# Minibinder design against an alphaproteobacterial RNA-binding protein

The target is an RNA-binding protein from Alphaproteobacteria.

Target sequence: MSVAENRAERPRSRRSNAPMRRCIVSGDTLPRERLIRFAVGPDNIVVPDLSERLPGRGLWLTGRHDIVAQACASGSFRRAARRSVTPLVGPNGEELADLVDAQLAQRCLDALGMARRAGKLVVGFDQVRAALKNMAVPEGSKGKSAILLTAEDAADDGRNKLKALADRVAESGAALTQLALFDAKTMGGAVGREQFVHALVETDTAGAQLCAAMLRLAVYRGLAAPVNAGGSDVVPSNVVDME

Starting binder: MTEEELYEIMKERVKTLRKMFKKHIDDDDDDDDDDDDDRDDEYDLYYKLFEKFKSDAYKLQKKNGLGDKPRSHIRYMFYQMWQEINDEEDEDDD

A model of the two together, with the target as the first chain:
Amino acid sequence: MSVAENRAERPRSRRSNAPMRRCIVSGDTLPRERLIRFAVGPDNIVVPDLSERLPGRGLWLTGRHDIVAQACASGSFRRAARRSVTPLVGPNGEELADLVDAQLAQRCLDALGMARRAGKLVVGFDQVRAALKNMAVPEGSKGKSAILLTAEDAADDGRNKLKALADRVAESGAALTQLALFDAKTMGGAVGREQFVHALVETDTAGAQLCAAMLRLAVYRGLAAPVNAGGSDVVPSNVVDME
Amino acid sequence: MTEEELYEIMKERVKTLRKMFKKHIDDDDDDDDDDDDDRDDEYDLYYKLFEKFKSDAYKLQKKNGLGDKPRSHIRYMFYQMWQEINDEEDEDDD
Repeated sequence: MSVAENRAERPRSRRSNAPMRRCIVSGDTLPRERLIRFAVGPDNIVVPDLSERLPGRGLWLTGRHDIVAQACASGSFRRAARRSVTPLVGPNGEELADLVDAQLAQRCLDALGMARRAGKLVVGFDQVRAALKNMAVPEGSKGKSAILLTAEDAADDGRNKLKALADRVAESGAALTQLALFDAKTMGGAVGREQFVHALVETDTAGAQLCAAMLRLAVYRGLAAPVNAGGSDVVPSNVVDME
Repeated sequence: MTEEELYEIMKERVKTLRKMFKKHIDDDDDDDDDDDDDRDDEYDLYYKLFEKFKSDAYKLQKKNGLGDKPRSHIRYMFYQMWQEINDEEDEDDD
């Protein structure tokens, strides 16, 4: 006797459902979410396809800036496409790897705005500190995961105070990731404010999308490791230390 | 006219043309197993609209005295518009 699991079937022909893809640079076969799709578009131009909705043959790369740059420099796209192709160039001469960064960044900023509208984004030093204190107690930390987002241009004093509290939250068993991906003005613009320096988002339905986008960008920039999704406690490697 | 205003005019034109043609390519049930796999109506629409966009962009730039844009800029604008329209359609349908 079995109860059939009622799982809605996806349309079969709309997109690839395979969980693994092979990187055309490294040859590694990796989960699809760790890779970025590129497509050959009009004029034989290789373009990023983060939504995986562009028509045409897909070319997959490990989602790291240096891998995309290497693909452009080494002719990997031409070999994989088996024809002459040219990487997309931005309006100010931006190279493909930087265009991908800009797109990943924009997805994070869009998700930031959505999380704010859904009431899932805690913004501001005092509000973030209060939320972190609530997470630092045993009942507040159980089963919780969150991302503490700090502006790249945050003052050291505020950054250090929240970092100390965030470290205590992690010690209490909460999964807390600390990231610095944008300056304060850029984050402010995403949520309709002039600026803000600190934010906290929990990983729930709306927060999960933001968290996934931020981690993807962090990995792309070399600020986090992709291999351990549950190990999202990696400290950003490029944090400027106070001398 | 600013370049941002030109961009929005061109984007609305592409969006309109895409809606007019989309009913010819929006049927997944016509994806038979013996086709050429990379060739579908969406692929043809993507390329057809790029040629129309390229022609229209040159005409509007010349008409408004905005100077010639390099071909890479035209390709980037079309790619960007296509992605934005896709994202907007996903939001509206959801």

All structures and binding effects here are computed predictions, not experimental measurements.

## Helices 2 and 3 along the target's P42, P55 and L88

The first mutant carries Y46M and I85V, and is probably a weaker binder than the starting design. Binder Y46, on helix 2, rests against target P42 and P55, while I85 has no steady contact. The mutant cannot be placed reliably, but losing an aromatic ring that suits proline surfaces is a plausible cause.

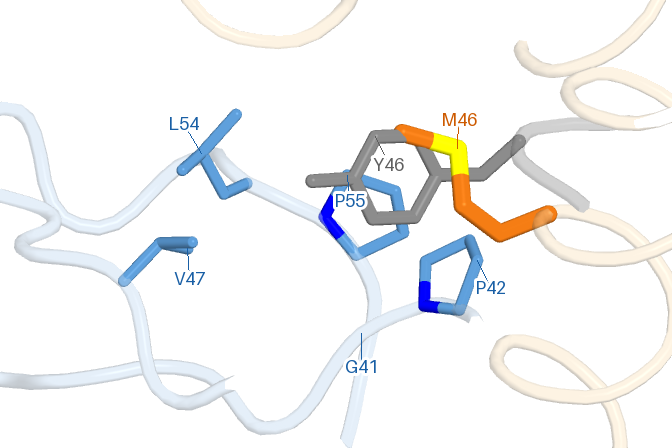
Y46M near target P42 and P55, with the old side chain in gray, the new one in orange and target residues in blue. These views use one predicted model apiece and draw its polar contacts as dashes; the text goes by what most predictions agree on, which may be fewer bonds.

Predicted binding after D28E, S72I, Y76F and Y79L is weaker. On helix 3, F76 keeps the tyrosine's contacts, but L79 reaches only target I45 and V47, giving up Y79's hydrogen bonds to Q103 and the P48 backbone. The binder shifts, and its Q80 bonds to target Q103 instead. Neither E28 nor I72 engages the target, leaving Y79L the likeliest culprit.

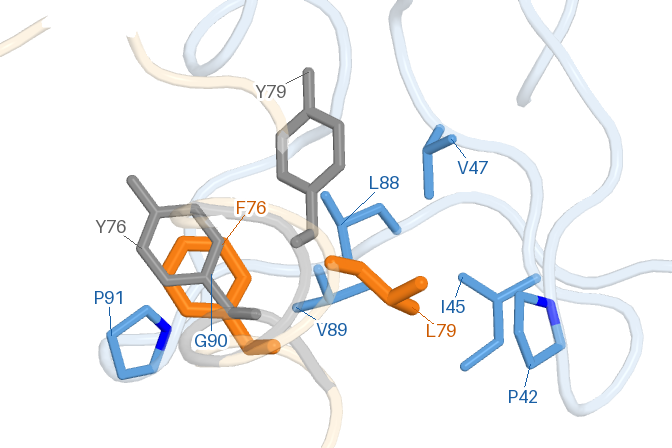
Y76F and Y79L beside target I45, V47, L88 and P91.

With K54R and E89R, the model expects the best design so far to remain the better binder. R54 makes no steady contact, while E89R puts a positive charge on helix 3 beside target R53. Repulsion may explain the loss, and the shift that takes binder Y43 off target P55.

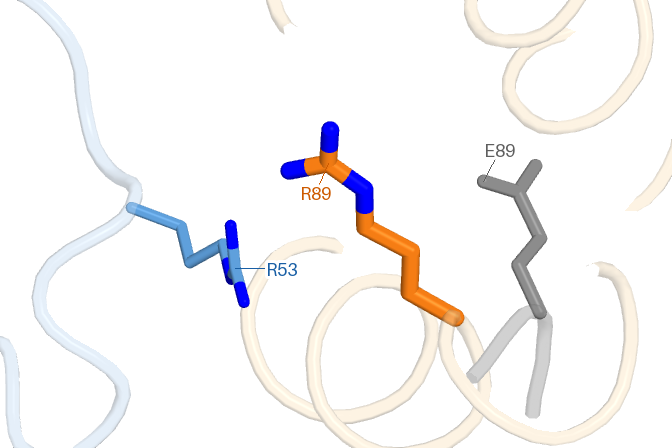
E89R next to target R53.

Carrying D28Q, R71Y, N86F and D90E, the binder forms a weaker predicted interaction. Binder N86 originally hydrogen-bonds through the backbone with target R53, and D90 forms a salt bridge to it. Disturbing both could matter, but with no dependable model of the complex, the cause stays open.

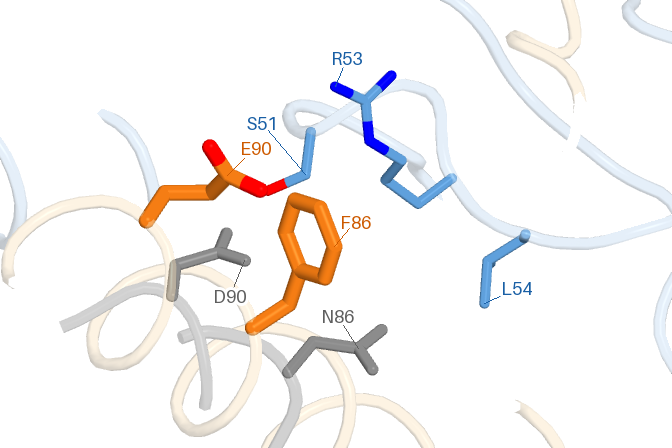
N86F and D90E near target S51, R53 and L54.

According to the prediction, D28Y and Y46Q make the binder worse at holding the target. Loop position 28 stays out of contact. Q46 still touches target P42 and P55, but the binder moves: its Y43 leaves target P55 and G56, and its Y47 loses a hydrogen bond to the target's G41 backbone. The ring at 46 may help seat helix 2.

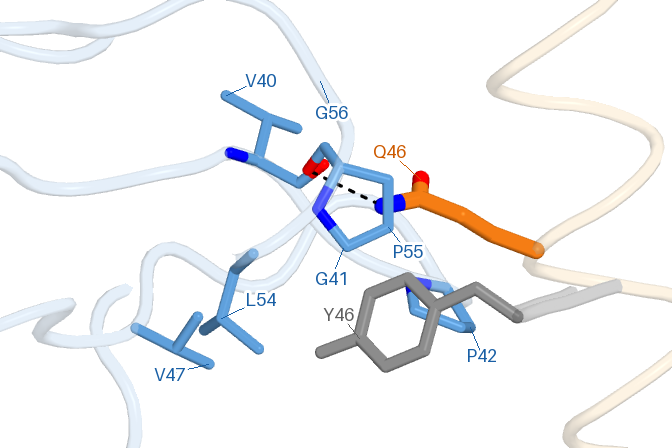
Y46Q among target G41, P42, P55 and G56.

## The target's D43 and its hydrophobic neighbors

Versus the best design so far, the R75F mutant is probably about as good a binder. On helix 3, R75 forms a salt bridge with target D43, whereas F75 lies against hydrophobic P42, I45, V47 and L88. Binder R71 takes over the bridge. The trade appears even, and the mutation is not kept.

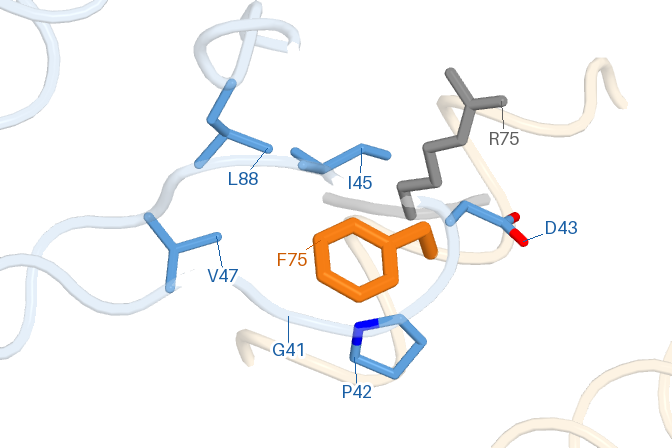
R75F beside target P42, D43, I45, V47 and L88.

Modelled binding after D31W, Y76V, Y79W and D90Y is far weaker. Binder Y76 originally covers target L88, G90, P91 and L99. Shrinking it, removing Y79's hydroxyl and neutralizing D90 could each hurt, but no trustworthy arrangement emerges to separate them.

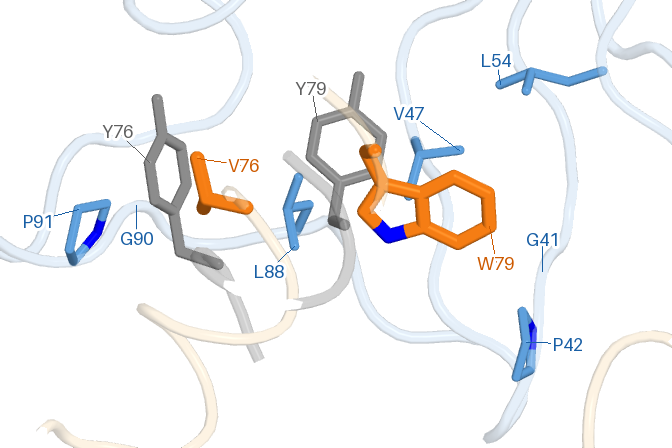
Y79W and Y76V near target V47, L54, L88 and P91.

## The binder's loop and helix 2 near the target's P55

With R39D, the best design so far is expected to be roughly matched. This binder loop position goes from no steady contact to grazing target P55, so its charge seems to matter little. R39 stays.

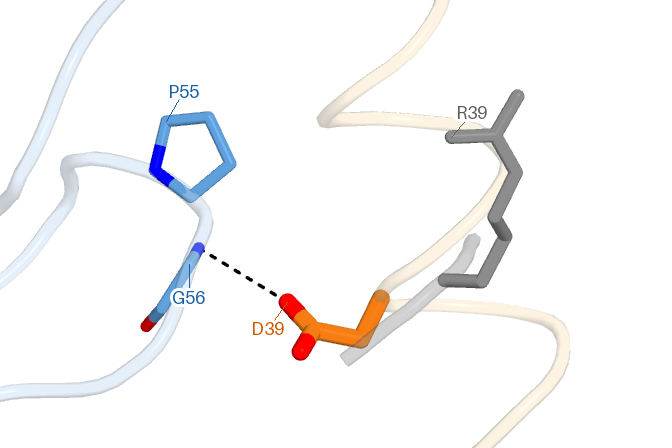
R39D near target P55 and G56, with the old binder overlaid on the new pose.

Carrying D38L, E42D, Y46R and E89D, the binder forms a much weaker predicted interaction. Binder E42 and Y46 both originally lean on target P55, while D38 and E89 are peripheral. The mutant's placement is uncertain, but this is another loss that accompanies removal of the ring at 46.

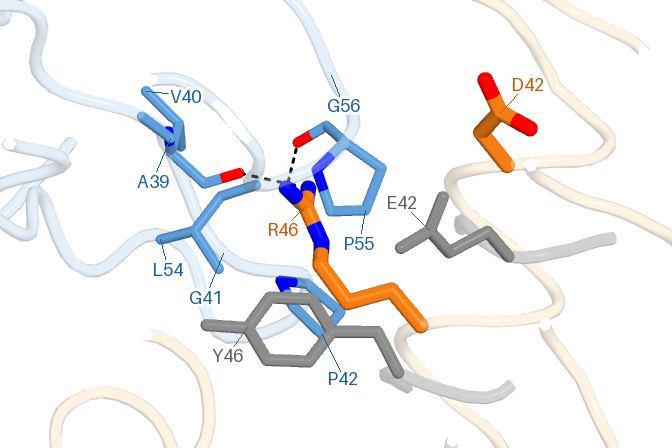
Y46R and E42D near target P42, L54 and P55.

According to the prediction, D35E, Y47K, R75F and N86L make the binder better at holding the target. F75 again covers the hydrophobic patch, L86 lies along target R53 without the old hydrogen bond, and E35 makes no steady contact. K47 touches target P42, and as the binder shifts, its Y43 takes over Y47's bond to the target's G41 backbone. R75F alone is neutral, so the gain presumably needs at least one other mutation. All four are carried forward.

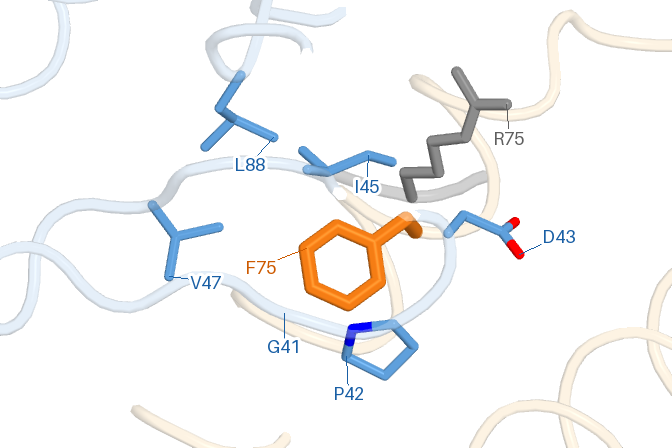
R75F against target P42, I45, V47 and L88.

Versus this new best design, the Y43F mutant is probably the stronger binder. Without its hydroxyl, the helix 2 ring loses the bond to target G41 but adds P42 and P55 to its contacts with G41 and G56. Close nonpolar packing seems worth more here than the hydrogen bond. F43 is kept.

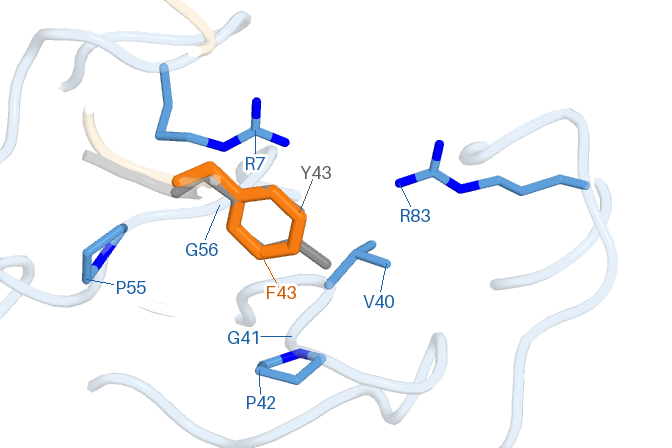
Y43F among target G41, P42, P55 and G56.

Computed binding after D33F, D36V, F43Y and Y76W is weaker. The restored Y43 bonds to the backbone of target V40 and G41 but leaves P42, and the bulkier W76 loses target G90. Neither loop mutation makes steady contact. The result fits a preference for F43, though W76 may contribute.

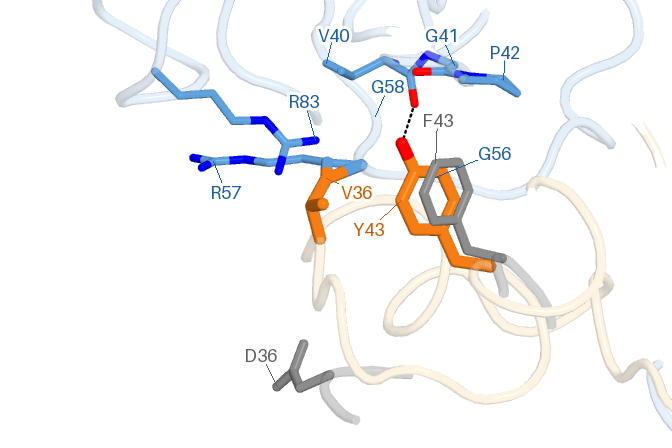
F43Y and D36V, with target V40, G41, P42 and G56.

With I25L and E42L, the best design so far is predicted to be about matched. Binder position 25, on helix 1, stays clear of the target, and position 42 only brushes target P55 with either side chain. Neither mutation is kept.

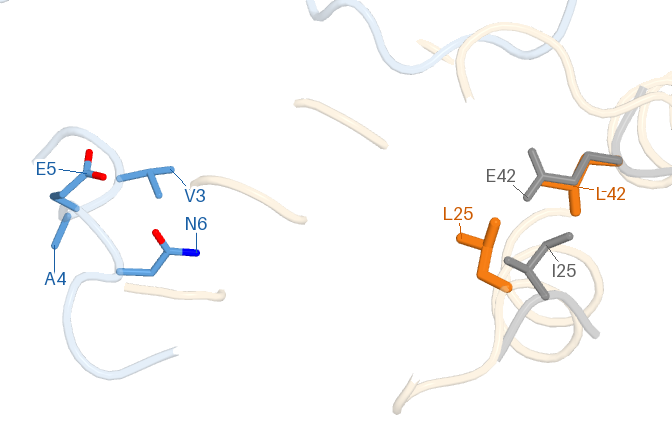
E42L and I25L, with target V3, A4, E5 and N6.

## Around the target's P91 and D43

Carrying S72K, the binder forms a predicted interaction about equal to that of the best design so far. Neither side chain holds a steady contact. Elsewhere, binder H73 gains target P91, while binder F75 and W82 lose target L88 and L54, changes that may cancel. S72 stays.

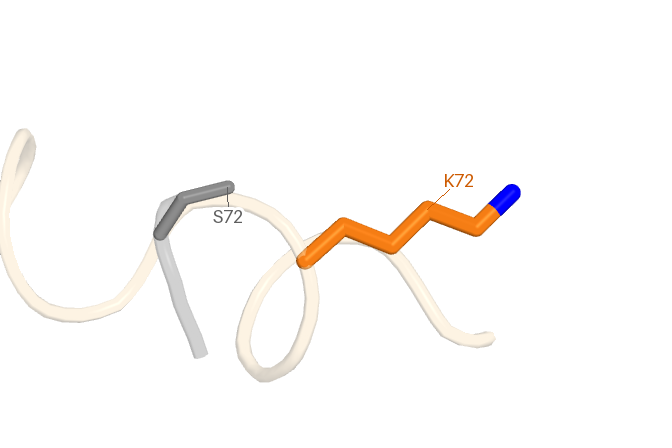
S72K, with the old binder overlaid on the new pose and no target residue close enough to draw.

According to the prediction, Y76F leaves the binder about as good at holding the target. The ring keeps target L88, G90 and P91 and adds L99, suggesting that the hydroxyl contributes little. Y76 is retained.

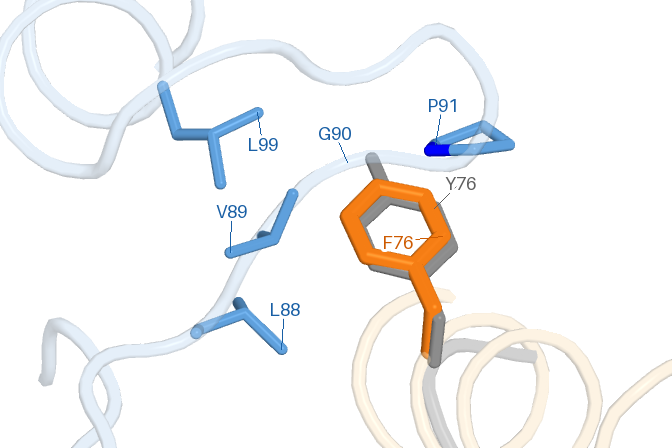
Y76F against target L88, G90, P91 and L99.

Versus the best design so far, the mutant with E42L and F50W is probably the stronger binder. On helix 2, W50 keeps the contact with target P42 and also reaches D43, to which its indole can donate the hydrogen bond that phenylalanine cannot. Binder K54 gains a salt bridge to target D43, though some contacts elsewhere are lost. L42 makes no steady contact and is neutral when paired with I25L, so F50W is the likelier source of the gain. Both are kept.

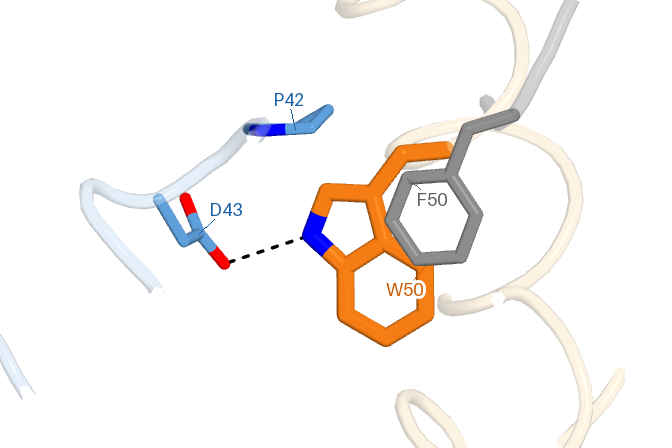
F50W beside target P42 and D43.

On this background, predicted binding after Y76F is about the same. Both rings cover target L88, G90, P91 and L99, again suggesting a dispensable hydroxyl. The mutation is not adopted.

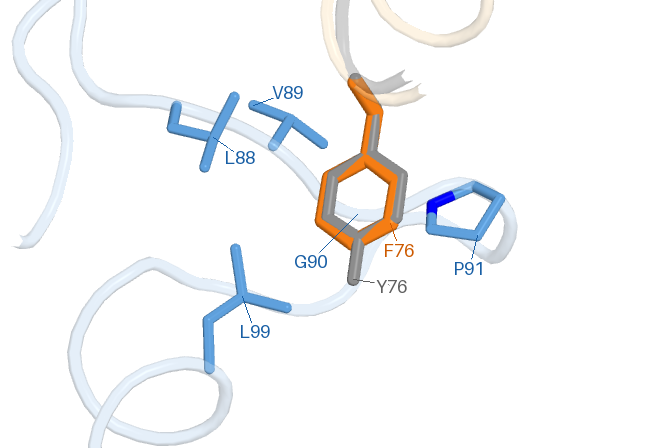
Y76F beside target L88, V89, G90, P91 and L99.

## What the target favors

The best design overall carries D35E, E42L, Y43F, Y47K, F50W, R75F and N86L. It is predicted to bind far better than the start, with a confidently modelled interface.

Final binder: MTEEELYEIMKERVKTLRKMFKKHIDDDDDDDDDEDDDRDDLFDLYKKLWEKFKSDAYKLQKKNGLGDKPRSHIFYMFYQMWQEILDEEDEDDD

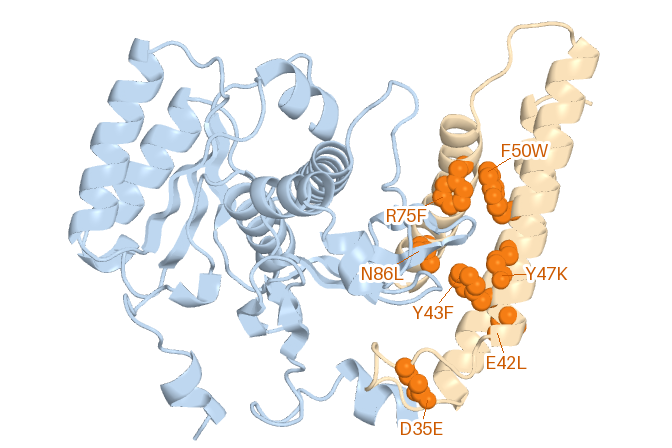
The final complex, with the target in pale blue, the binder in pale orange and side chains that differ from the start as orange spheres.

The predictions favor aromatic rings on binder helix 2 against the target's G41, P42, P55 and G56: phenylalanine at 43, the only gain traced to a single mutation, and tyrosine at 46. Tryptophan at 50 appears to suit target D43, supported by salt bridges from binder K54 and R71.

On helix 3, they favor tyrosine or phenylalanine at 76 against target L88 and P91, and tyrosine at 79 for both packing and hydrogen bonds. Binder F75 fits the patch around target I45 and V47, though it brings no gain alone. Near target R53, the best design uses leucine at 86 and acidic residues at 89 and 90.

The predictions argue against replacing binder Y46 or Y79, changing the ring size at 76, or placing a positive charge at 89, although each was tried only alongside other mutations. Changes at outlying binder positions such as 25, 39 and 72 offer no predicted benefit.